# Mutations at the interface of a minibinder and an ASCH domain

The target is an ASCH domain-containing protein from Lactobacillaceae, and the sequence used here may represent just one domain of it. Its binding site spans several strands and the adjoining loops and helices, with a mixture of hydrophobic side chains, charged residues and exposed backbone groups.

Target sequence: MIMGLNHSQFLLMQQGDKSVEIRLNDRKRSFLKEGSLITFIDLKTDKKIEVIVKKIYKFKTFCELYKSFTSTEVGSATNDSLEKMVNDTYKIYSPAQERNFGVLAIRIRLIH

Starting minibinder, 67 residues: SPELEKRLKEPEDVLRAIAENGMSDELIEAFRQAFAKVQDKIPARVLRKIAERKGVDFDLLMRKMGF

Predicted complex (target, then binder):
Amino acid sequence: MIMGLNHSQFLLMQQGDKSVEIRLNDRKRSFLKEGSLITFIDLKTDKKIEVIVKKIYKFKTFCELYKSFTSTEVGSATNDSLEKMVNDTYKIYSPAQERNFGVLAIRIRLIH
Amino acid sequence: SPELEKRLKEPEDVLRAIAENGMSDELIEAFRQAFAKVQDKIPARVLRKIAERKGVDFDLLMRKMGF
Repeated sequence: MIMGLNHSQFLLMQQGDKSVEIRLNDRKRSFLKEGSLITFIDLKTDKKIEVIVKKIYKFKTFCELYKSFTSTEVGSATNDSLEKMVNDTYKIYSPAQERNFGVLAIRIRLIH
Repeated sequence: SPELEKRLKEPEDVLRAIAENGMSDELIEAFRQAFAKVQDKIPARVLRKIAERKGVDFDLLMRKMGF
């Protein structure tokens, strides 16, 4: 499966600081399972990294998701508040999409 | 090349519509469909440059369309 990352998120994943990706449980993501391969593309540079899915966590809301992970492992700043991370996520996804699809935390490991 | 220009027409037309009208759900879906046809042949940085020239937030668009 091919997925895009913003440049800062790509660098955080590449250097091992970000190990959890967050998406809607939409149709494309519904095929993901433990052992799935993802190629992430840096949307700025077209550089690629390959990862293996280690675990998938399903939540009803982004708020519940962010309570379950450290800010660093999801690619946020160490001192980002729960409220800030949820509000930033709503700049991308709507509350309606959150209700309709639910949300995923995707634990990944880099393939060397 | 003429082939590259043909492949860029649809995504560029959708990006122009987004620049003029904003990121509606309809236009985000139109771009998702256009991008899916070319994503294996056109680097994302090419589409980023086109979007930036039109004043479209490429990172936001790509995230909203679920890429």

All structures and binding outcomes described here are computational estimates, and none has been measured.

The starting binder meets the target through helix 4, helix 5 and a short C-terminal loop. Helix 4 lies along the target segment from Leu43 to Asp46, while helix 5 reaches target Asn6, Leu43 and Ile92. The loop lies beside the target's N-terminal strand and near its Arg23 and Arg29. Each step introduces one or more mutations into the parent sequence, meaning the best binder design at that point, and is compared with it.

## Helix 5 and the C-terminal loop

Step 1 introduces F67D, which is predicted to be very harmful. In the parent sequence, the terminal Phe67 rests against target Ile2, Met3, Gly4 and Leu43, and its backbone forms hydrogen bonds with target Gly4 and Arg23. The mutant cannot be placed reliably on the target. A small, charged aspartate is probably a poor substitute for an aromatic ring on this largely nonpolar patch.

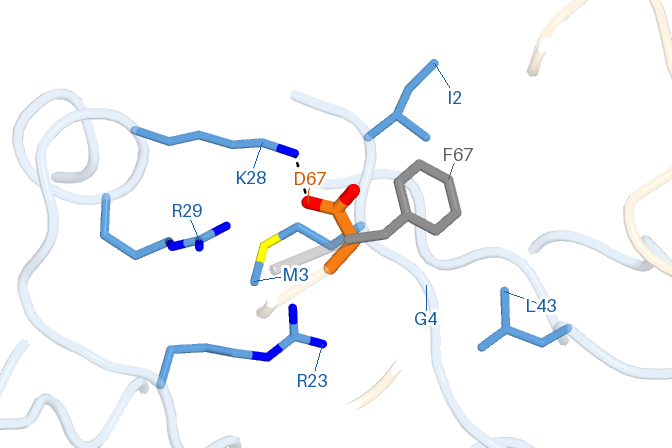
F67D beside target Ile2, Met3, Gly4 and Leu43, with the old side chain in gray, the new one in orange and target residues in blue. Throughout, dashed lines are the polar contacts of just the one model drawn; the discussion ignores those that don't recur across predictions.

In step 2, K64A is expected to hurt. Binder Lys64, in helix 5, donates a hydrogen bond to the backbone of target Ile92, which an alanine side chain cannot do. Losing this bond may loosen the end of the helix, although the mutant's binding mode is too uncertain to show it.

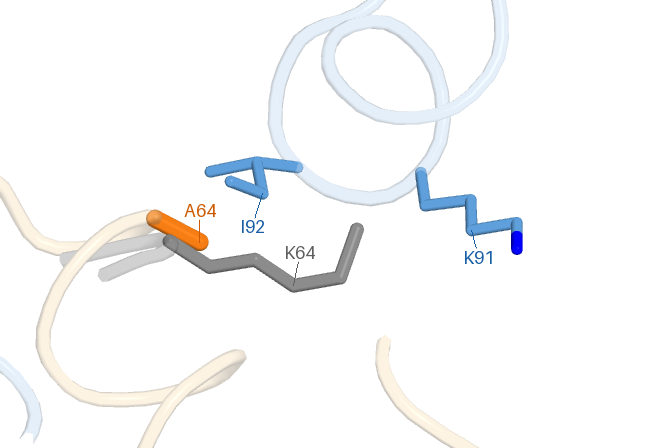
The K64A mutation, shown with target Lys91 and Ile92.

Step 3 combines L60D/G66E, a pair expected to hurt greatly. Binder Leu60 lies against target Ile92, and the backbone of binder Gly66 forms a hydrogen bond with target Arg29. No dependable arrangement of the complex emerges after mutation. A carboxylate next to a hydrophobic residue could be costly, as could the loss of glycine's flexibility in the loop, but the effects cannot be separated.

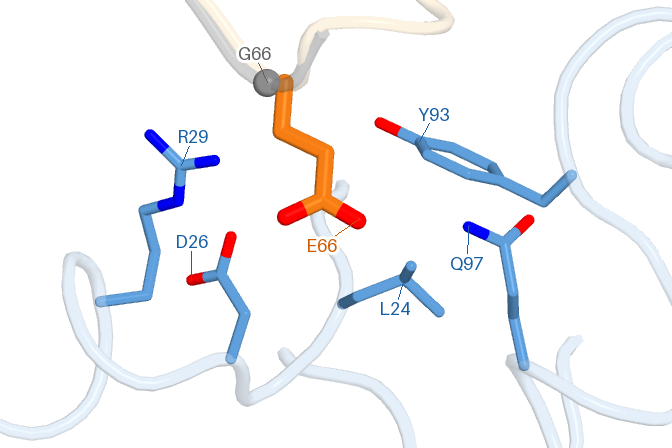
G66E and nearby target residues, including Asp26, Arg29 and Tyr93.

M62I, in step 4, is predicted to be harmful. The new isoleucine contacts target Leu43 just as the methionine does. Over in helix 4, however, binder Arg48 loses its hydrogen bond to the target Leu43 backbone and its contact with target Lys44. Exchanging a flexible side chain for a β-branched one may alter how the two helices sit on the target. The starting design remains the parent sequence.

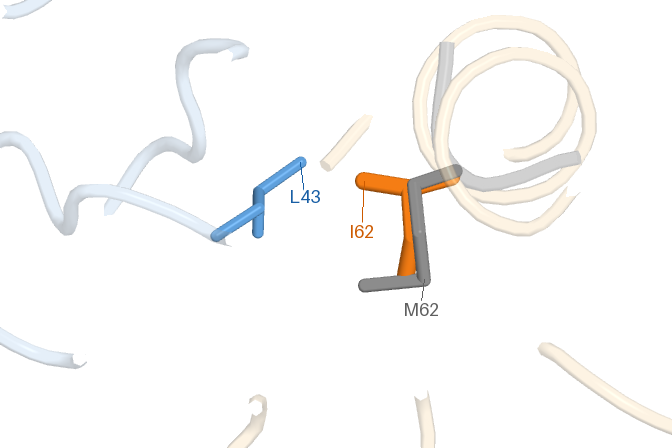
The M62I mutation next to target Leu43.

## Helices 4 and 5 across the site

Step 5 introduces Q39V/A44Y, which is expected to help greatly. Binder position 39 is in a loop and has no consistent contact with the target as either glutamine or valine. At binder position 44, in helix 4, alanine offers only a backbone hydrogen bond to target Asp46. Tyrosine keeps that bond and lays its side chain against target Ile41, Leu43 and Asp46.

Other contacts shift as well. Binder Arg63 settles against target Arg23 and Tyr93, while binder Arg48 and Phe67 lose their hydrogen bonds to the backbones of target Leu43 and Gly4, respectively. Better coverage of hydrophobic surface is a plausible source of the gain, though an indirect contribution from Q39V cannot be excluded. Both mutations enter the parent sequence.

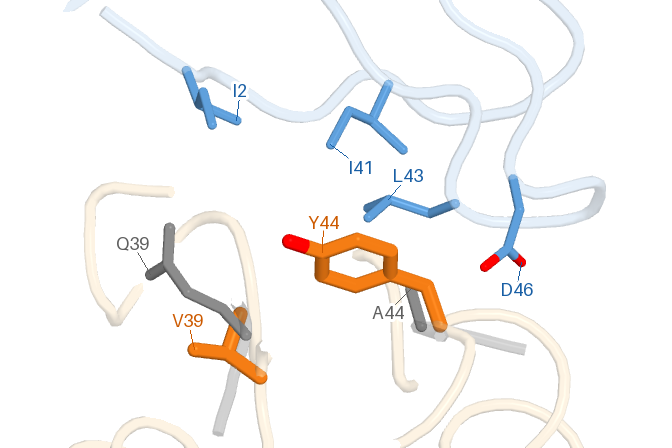
Q39V/A44Y, shown with target Ile2, Ile41, Leu43 and Asp46.

For step 6, R63H/K64W is predicted to be strongly harmful. In the parent sequence, Arg63 forms a salt bridge with target Glu21 and hydrogen bonds with target Tyr93 and the Ile22 backbone. It also lies against target Ile92, Tyr93 and Arg23, despite sharing the last one's positive charge. Histidine is shorter and mostly neutral, and a bulky tryptophan is unlikely to reproduce the bond from binder Lys64 to target Ile92. Either change could explain why the mutant has no well-defined position on the target.

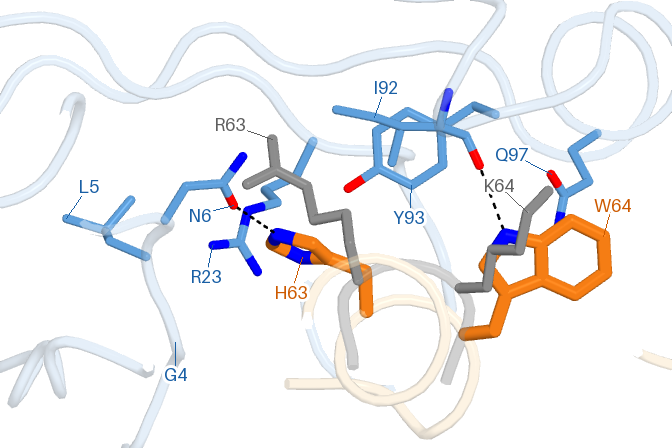
R63H/K64W among target residues that include Asn6, Arg23, Ile92 and Tyr93.

Y44I, the mutation in step 7, is expected to help. Binder Ile44 gives up the tyrosine's packing against target Asp46 but retains the backbone hydrogen bond to it, along with the contacts to target Ile41 and Leu43. The backbone hydrogen bond between binder Phe67 and target Gly4 also returns. An aromatic ring thus appears unnecessary at position 44, where a compact aliphatic group may cover the patch while letting the C terminus sit better. Y44I is carried forward.

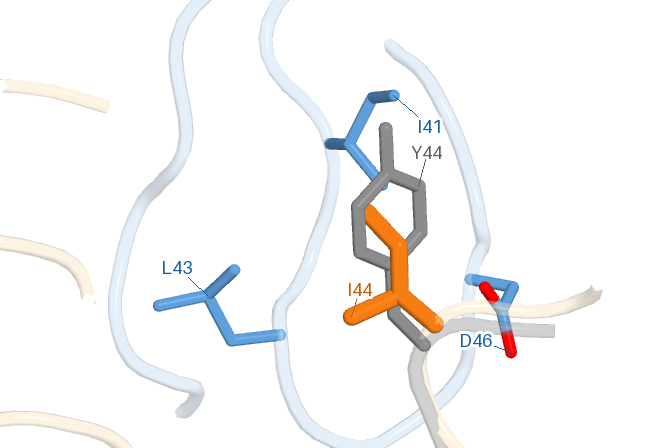
The Y44I mutation beside target Ile41, Leu43 and Asp46.

Step 8 tests R48H, which is predicted to be helpful. At this stage binder Arg48 contacts only target Lys44, whereas histidine rests against both Leu43 and Lys44 of the target. Nearby, binder Arg45 gains contact with target Thr45. The compact, largely uncharged ring may fit this loop more closely and avoid placing positive charge beside a lysine. The parent sequence now carries Q39V/A44I/R48H relative to the start.

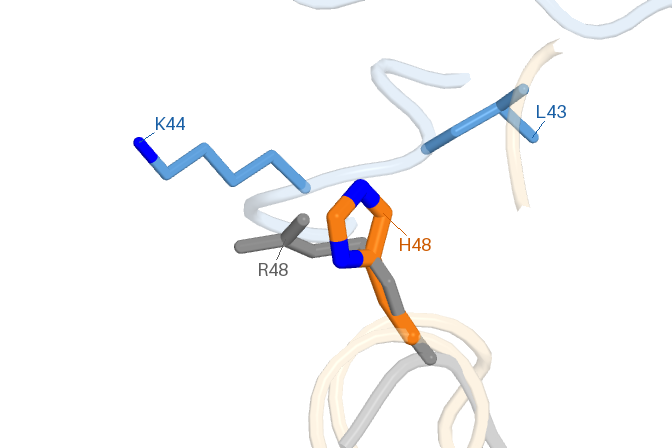
R48H, shown with target Leu43 and Lys44.

## Positions 59 and 60 and the terminal residue

In step 9, D59G/L60F is expected to hurt. Binder Asp59 sits against target Asn6, while glycine only grazes target Asn6 and Leu43. The new Phe60 keeps the leucine's contact with target Ile92 and extends to Lys91, and binder Phe58 gains contact with target Leu43. The added packing does not yield a better prediction. Glycine may destabilize helix 5, or the ring may fit poorly, and this pair does not distinguish the two.

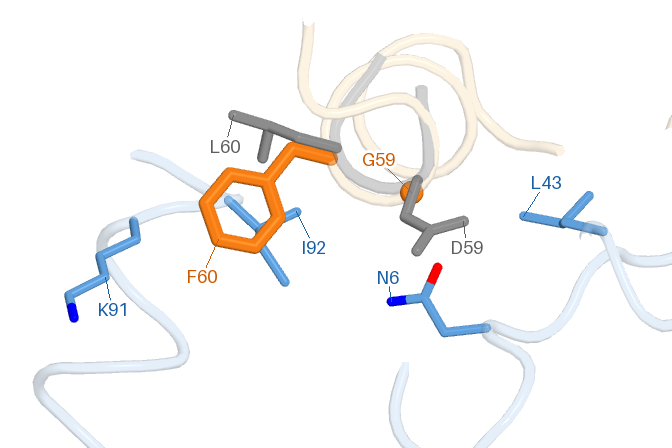
D59G/L60F with target Asn6, Leu43, Lys91 and Ile92.

Step 10 introduces F67P and is predicted to be very harmful. The phenylalanine's contacts along the target's N-terminal strand give way to a complex whose geometry is uncertain. Proline has neither a large aromatic surface nor a backbone amide hydrogen, so it may compromise both the packing and the backbone pairing with target Gly4.

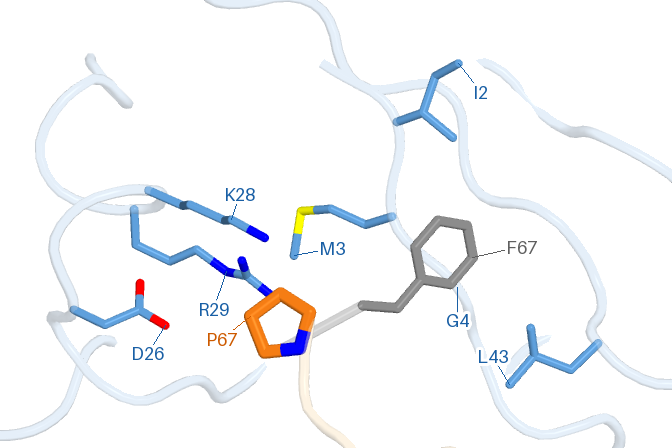
F67P near target residues including Ile2, Met3, Gly4 and Leu43.

F67S, in step 11, is expected to hurt severely. Serine forms a hydrogen bond with the backbone of target Gly4 and preserves the backbone bond to target Arg23, but the packing against target Ile2, Met3, Gly4 and Leu43 disappears. Because polar attachments remain, this result points to the ring's nonpolar contact as the important loss.

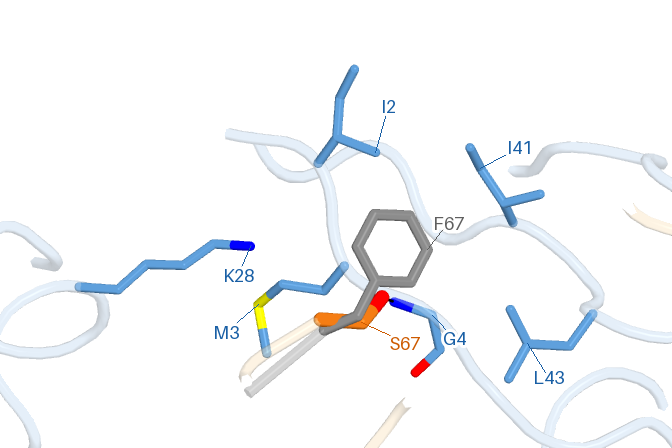
The F67S mutation with target Ile2, Met3, Gly4, Lys28, Ile41 and Leu43.

At step 12, D59L is predicted to be strongly harmful. Leucine maintains the contact with target Asn6 and adds one with target Leu43. Meanwhile, binder His48 loses contact with target Leu43 and Lys44, and binder Arg45 with target Thr45. Both helices approach target Leu43, so a new hydrophobic group from helix 5 may displace helix 4, costing more than it gains locally.

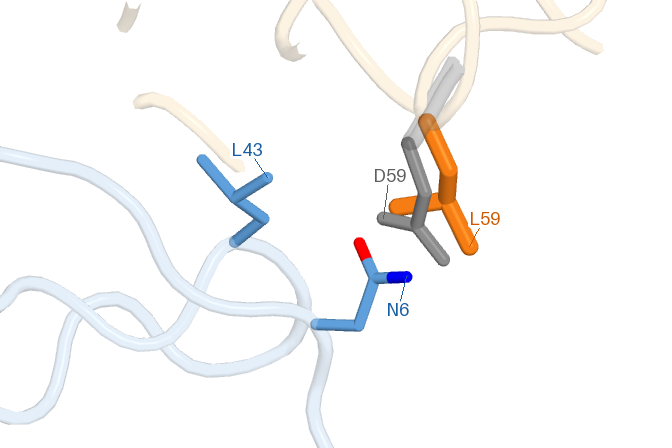
D59L beside target Asn6 and Leu43.

The mutation in step 13, L60Y, is expected to hurt. Tyrosine contacts target Ile92 as leucine does, so the contacts do not explain the outcome. Together with step 9, it suggests that an aromatic ring offers no advantage at binder position 60.

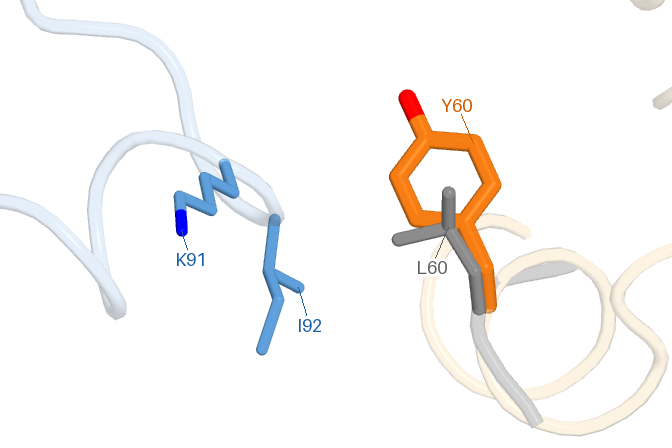
L60Y, shown with target Lys91 and Ile92.

Step 14 pairs I44V/F67N, which is predicted to be very harmful. Binder Val44 touches target Leu43 and Asp46 but no longer reaches Ile41. Binder Asn67 forms hydrogen bonds with target Gly4 and Arg23 without replacing the phenylalanine's packing. In addition, binder Arg63 loses contact with target Tyr93, and binder Gly66 loses a backbone hydrogen bond to target Lys28. The resemblance to F67S suggests that the missing ring matters, although the valine's share is unknown.

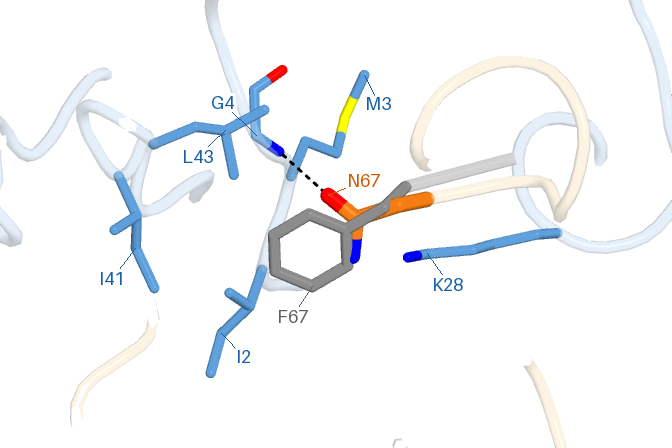
F67N among target residues including Ile2, Gly4, Lys28 and Leu43.

In step 15, D59E/F67Q is expected to hurt. Binder Glu59 keeps the contact with target Asn6, reaches Leu43 and forms a hydrogen bond with the target His7 backbone. Binder Gln67 makes backbone hydrogen bonds with target Gly4, Arg23 and Arg29 but lacks the ring's packing.

The changes spread across the interface. Binder Arg63 trades contact with target Tyr93 for Leu43, and binder Lys64 gains a hydrogen bond to the target Lys91 backbone. Binder Ile44 and His48 lose contact with target Ile41 and Leu43, respectively. The new polar interactions apparently fall short of replacing the lost hydrophobic ones.

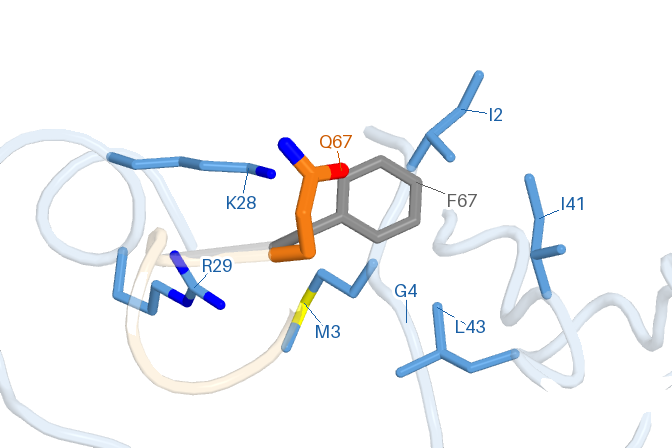
F67Q with nearby target residues, including Ile2, Gly4, Arg29 and Leu43.

## The interface arginines and the C terminus

R45N, in step 16, is predicted to be harmless, with no clear benefit. Asparagine stays against target Thr45 and Asp46 but lacks the arginine's salt bridge and backbone hydrogen bond to Asp46. Binder Ile44 shifts its packing from target Ile41 to Asp46, and binder Phe58 gains contact with target Leu43. Either the salt bridge contributes little, as is common near solvent, or the rearrangement compensates for it. The parent sequence keeps Arg45.

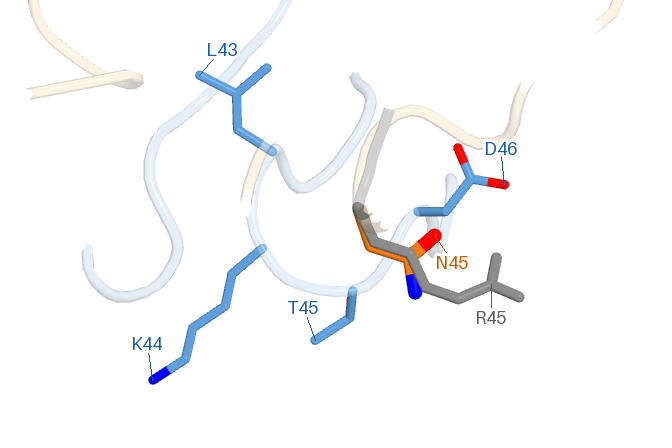
The R45N mutation alongside target Leu43, Lys44, Thr45 and Asp46.

Step 17 introduces F58Y/R63M, which is expected to hurt. Binder position 58 makes only glancing contact with target Leu43 with either ring. Binder Met63 stays against target Arg23 but loses the arginine's salt bridge to target Glu21, its hydrogen bond to the Ile22 backbone and its packing against Ile92 and Tyr93. These losses offer a plausible explanation, though an effect of the added hydroxyl at position 58 remains possible.

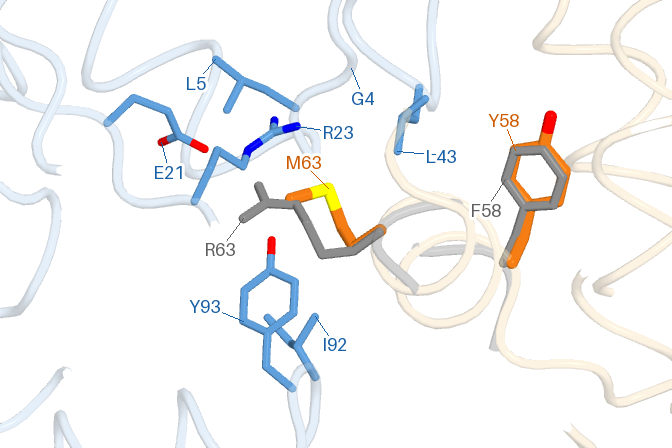
F58Y/R63M with target residues including Glu21, Arg23, Leu43, Ile92 and Tyr93.

For step 18, L60V/R63I is expected neither to help nor to hurt appreciably. Binder Val60 only brushes target Lys91 and Ile92, while binder Asp59 gains contact with target Leu43. Binder Ile63 loses the arginine's polar bonds but removes the like-charge pairing with target Arg23 and, unlike methionine, remains against target Ile92 and Tyr93. That packing may matter more than the salt bridge, although the accompanying mutations make the comparison tentative. Neither mutation is adopted.

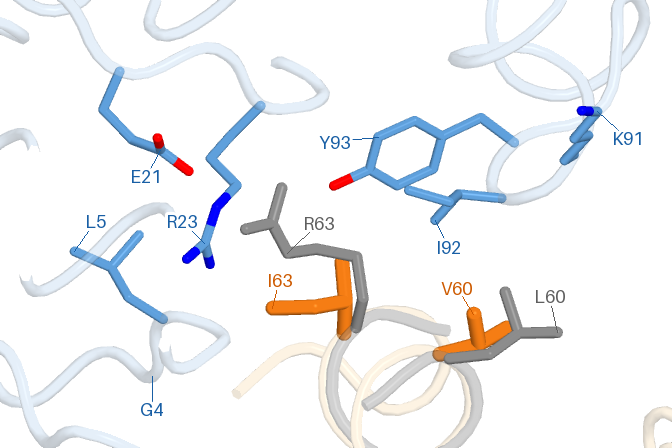
L60V/R63I near target residues including Glu21, Arg23, Lys91, Ile92 and Tyr93.

Step 19 tests F67Q alone, and it is predicted to be very harmful. Glutamine retains the backbone hydrogen bonds to target Gly4 and Arg23, but the ring's packing is gone, as is the bond from binder Gly66 to target Lys28. The penalty exceeds that of D59E/F67Q on the same parent sequence. D59E therefore seems to offset part of the damage, though its effect alongside Phe67 is untested.

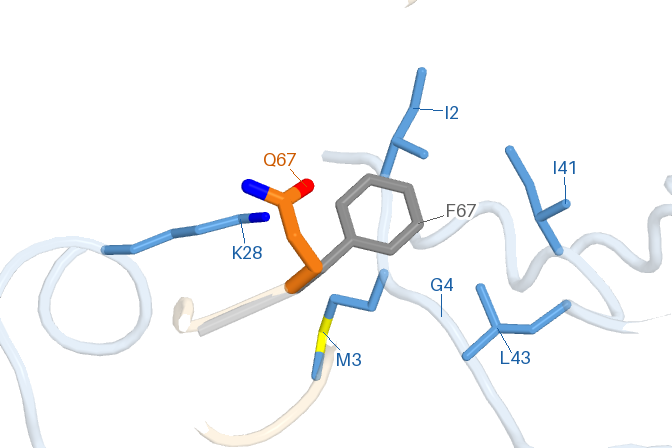
F67Q beside target Ile2, Met3, Gly4, Lys28, Ile41 and Leu43.

## The interface as a whole

The best design is the one reached in step 8, carrying Q39V/A44I/R48H. Together these mutations are expected to help greatly relative to the start, and the interface is modelled with confidence.

Final minibinder: SPELEKRLKEPEDVLRAIAENGMSDELIEAFRQAFAKVVDKIPIRVLHKIAERKGVDFDLLMRKMGF

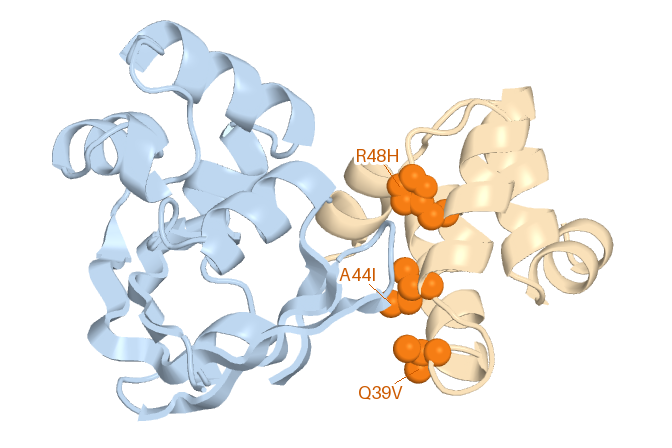
The whole final complex, with the target in pale blue, the binder in pale orange and the side chains that differ from the start as orange spheres.

The predictions favor a binder that covers the hydrophobic surface formed by target Ile2, Ile41 and Leu43. The clearest preference is for phenylalanine at binder position 67, where every replacement tried fares worse, even when backbone hydrogen bonds survive. Other large hydrophobic residues are untested there. On helix 4, the predictions favor isoleucine at position 44 against target Ile41 and Leu43, and histidine at position 48 against target Leu43 and Lys44. Binder Val39 is retained, but its own contribution is unknown.

On helix 5, the favored residues are Asp59 beside target Asn6, aliphatic Leu60 against target Ile92, flexible Met62 against target Leu43, and Lys64 as a hydrogen bond donor to the target Ile92 backbone. Binder position 63 appears to need a side chain that reaches target Ile92 and Tyr93, while the salt bridges at positions 45 and 63 seem replaceable in some contexts. The predictions argue against polar residues or proline at position 67, aromatic rings at position 60, and helix 5 mutations that cost helix 4 its contacts around target Leu43.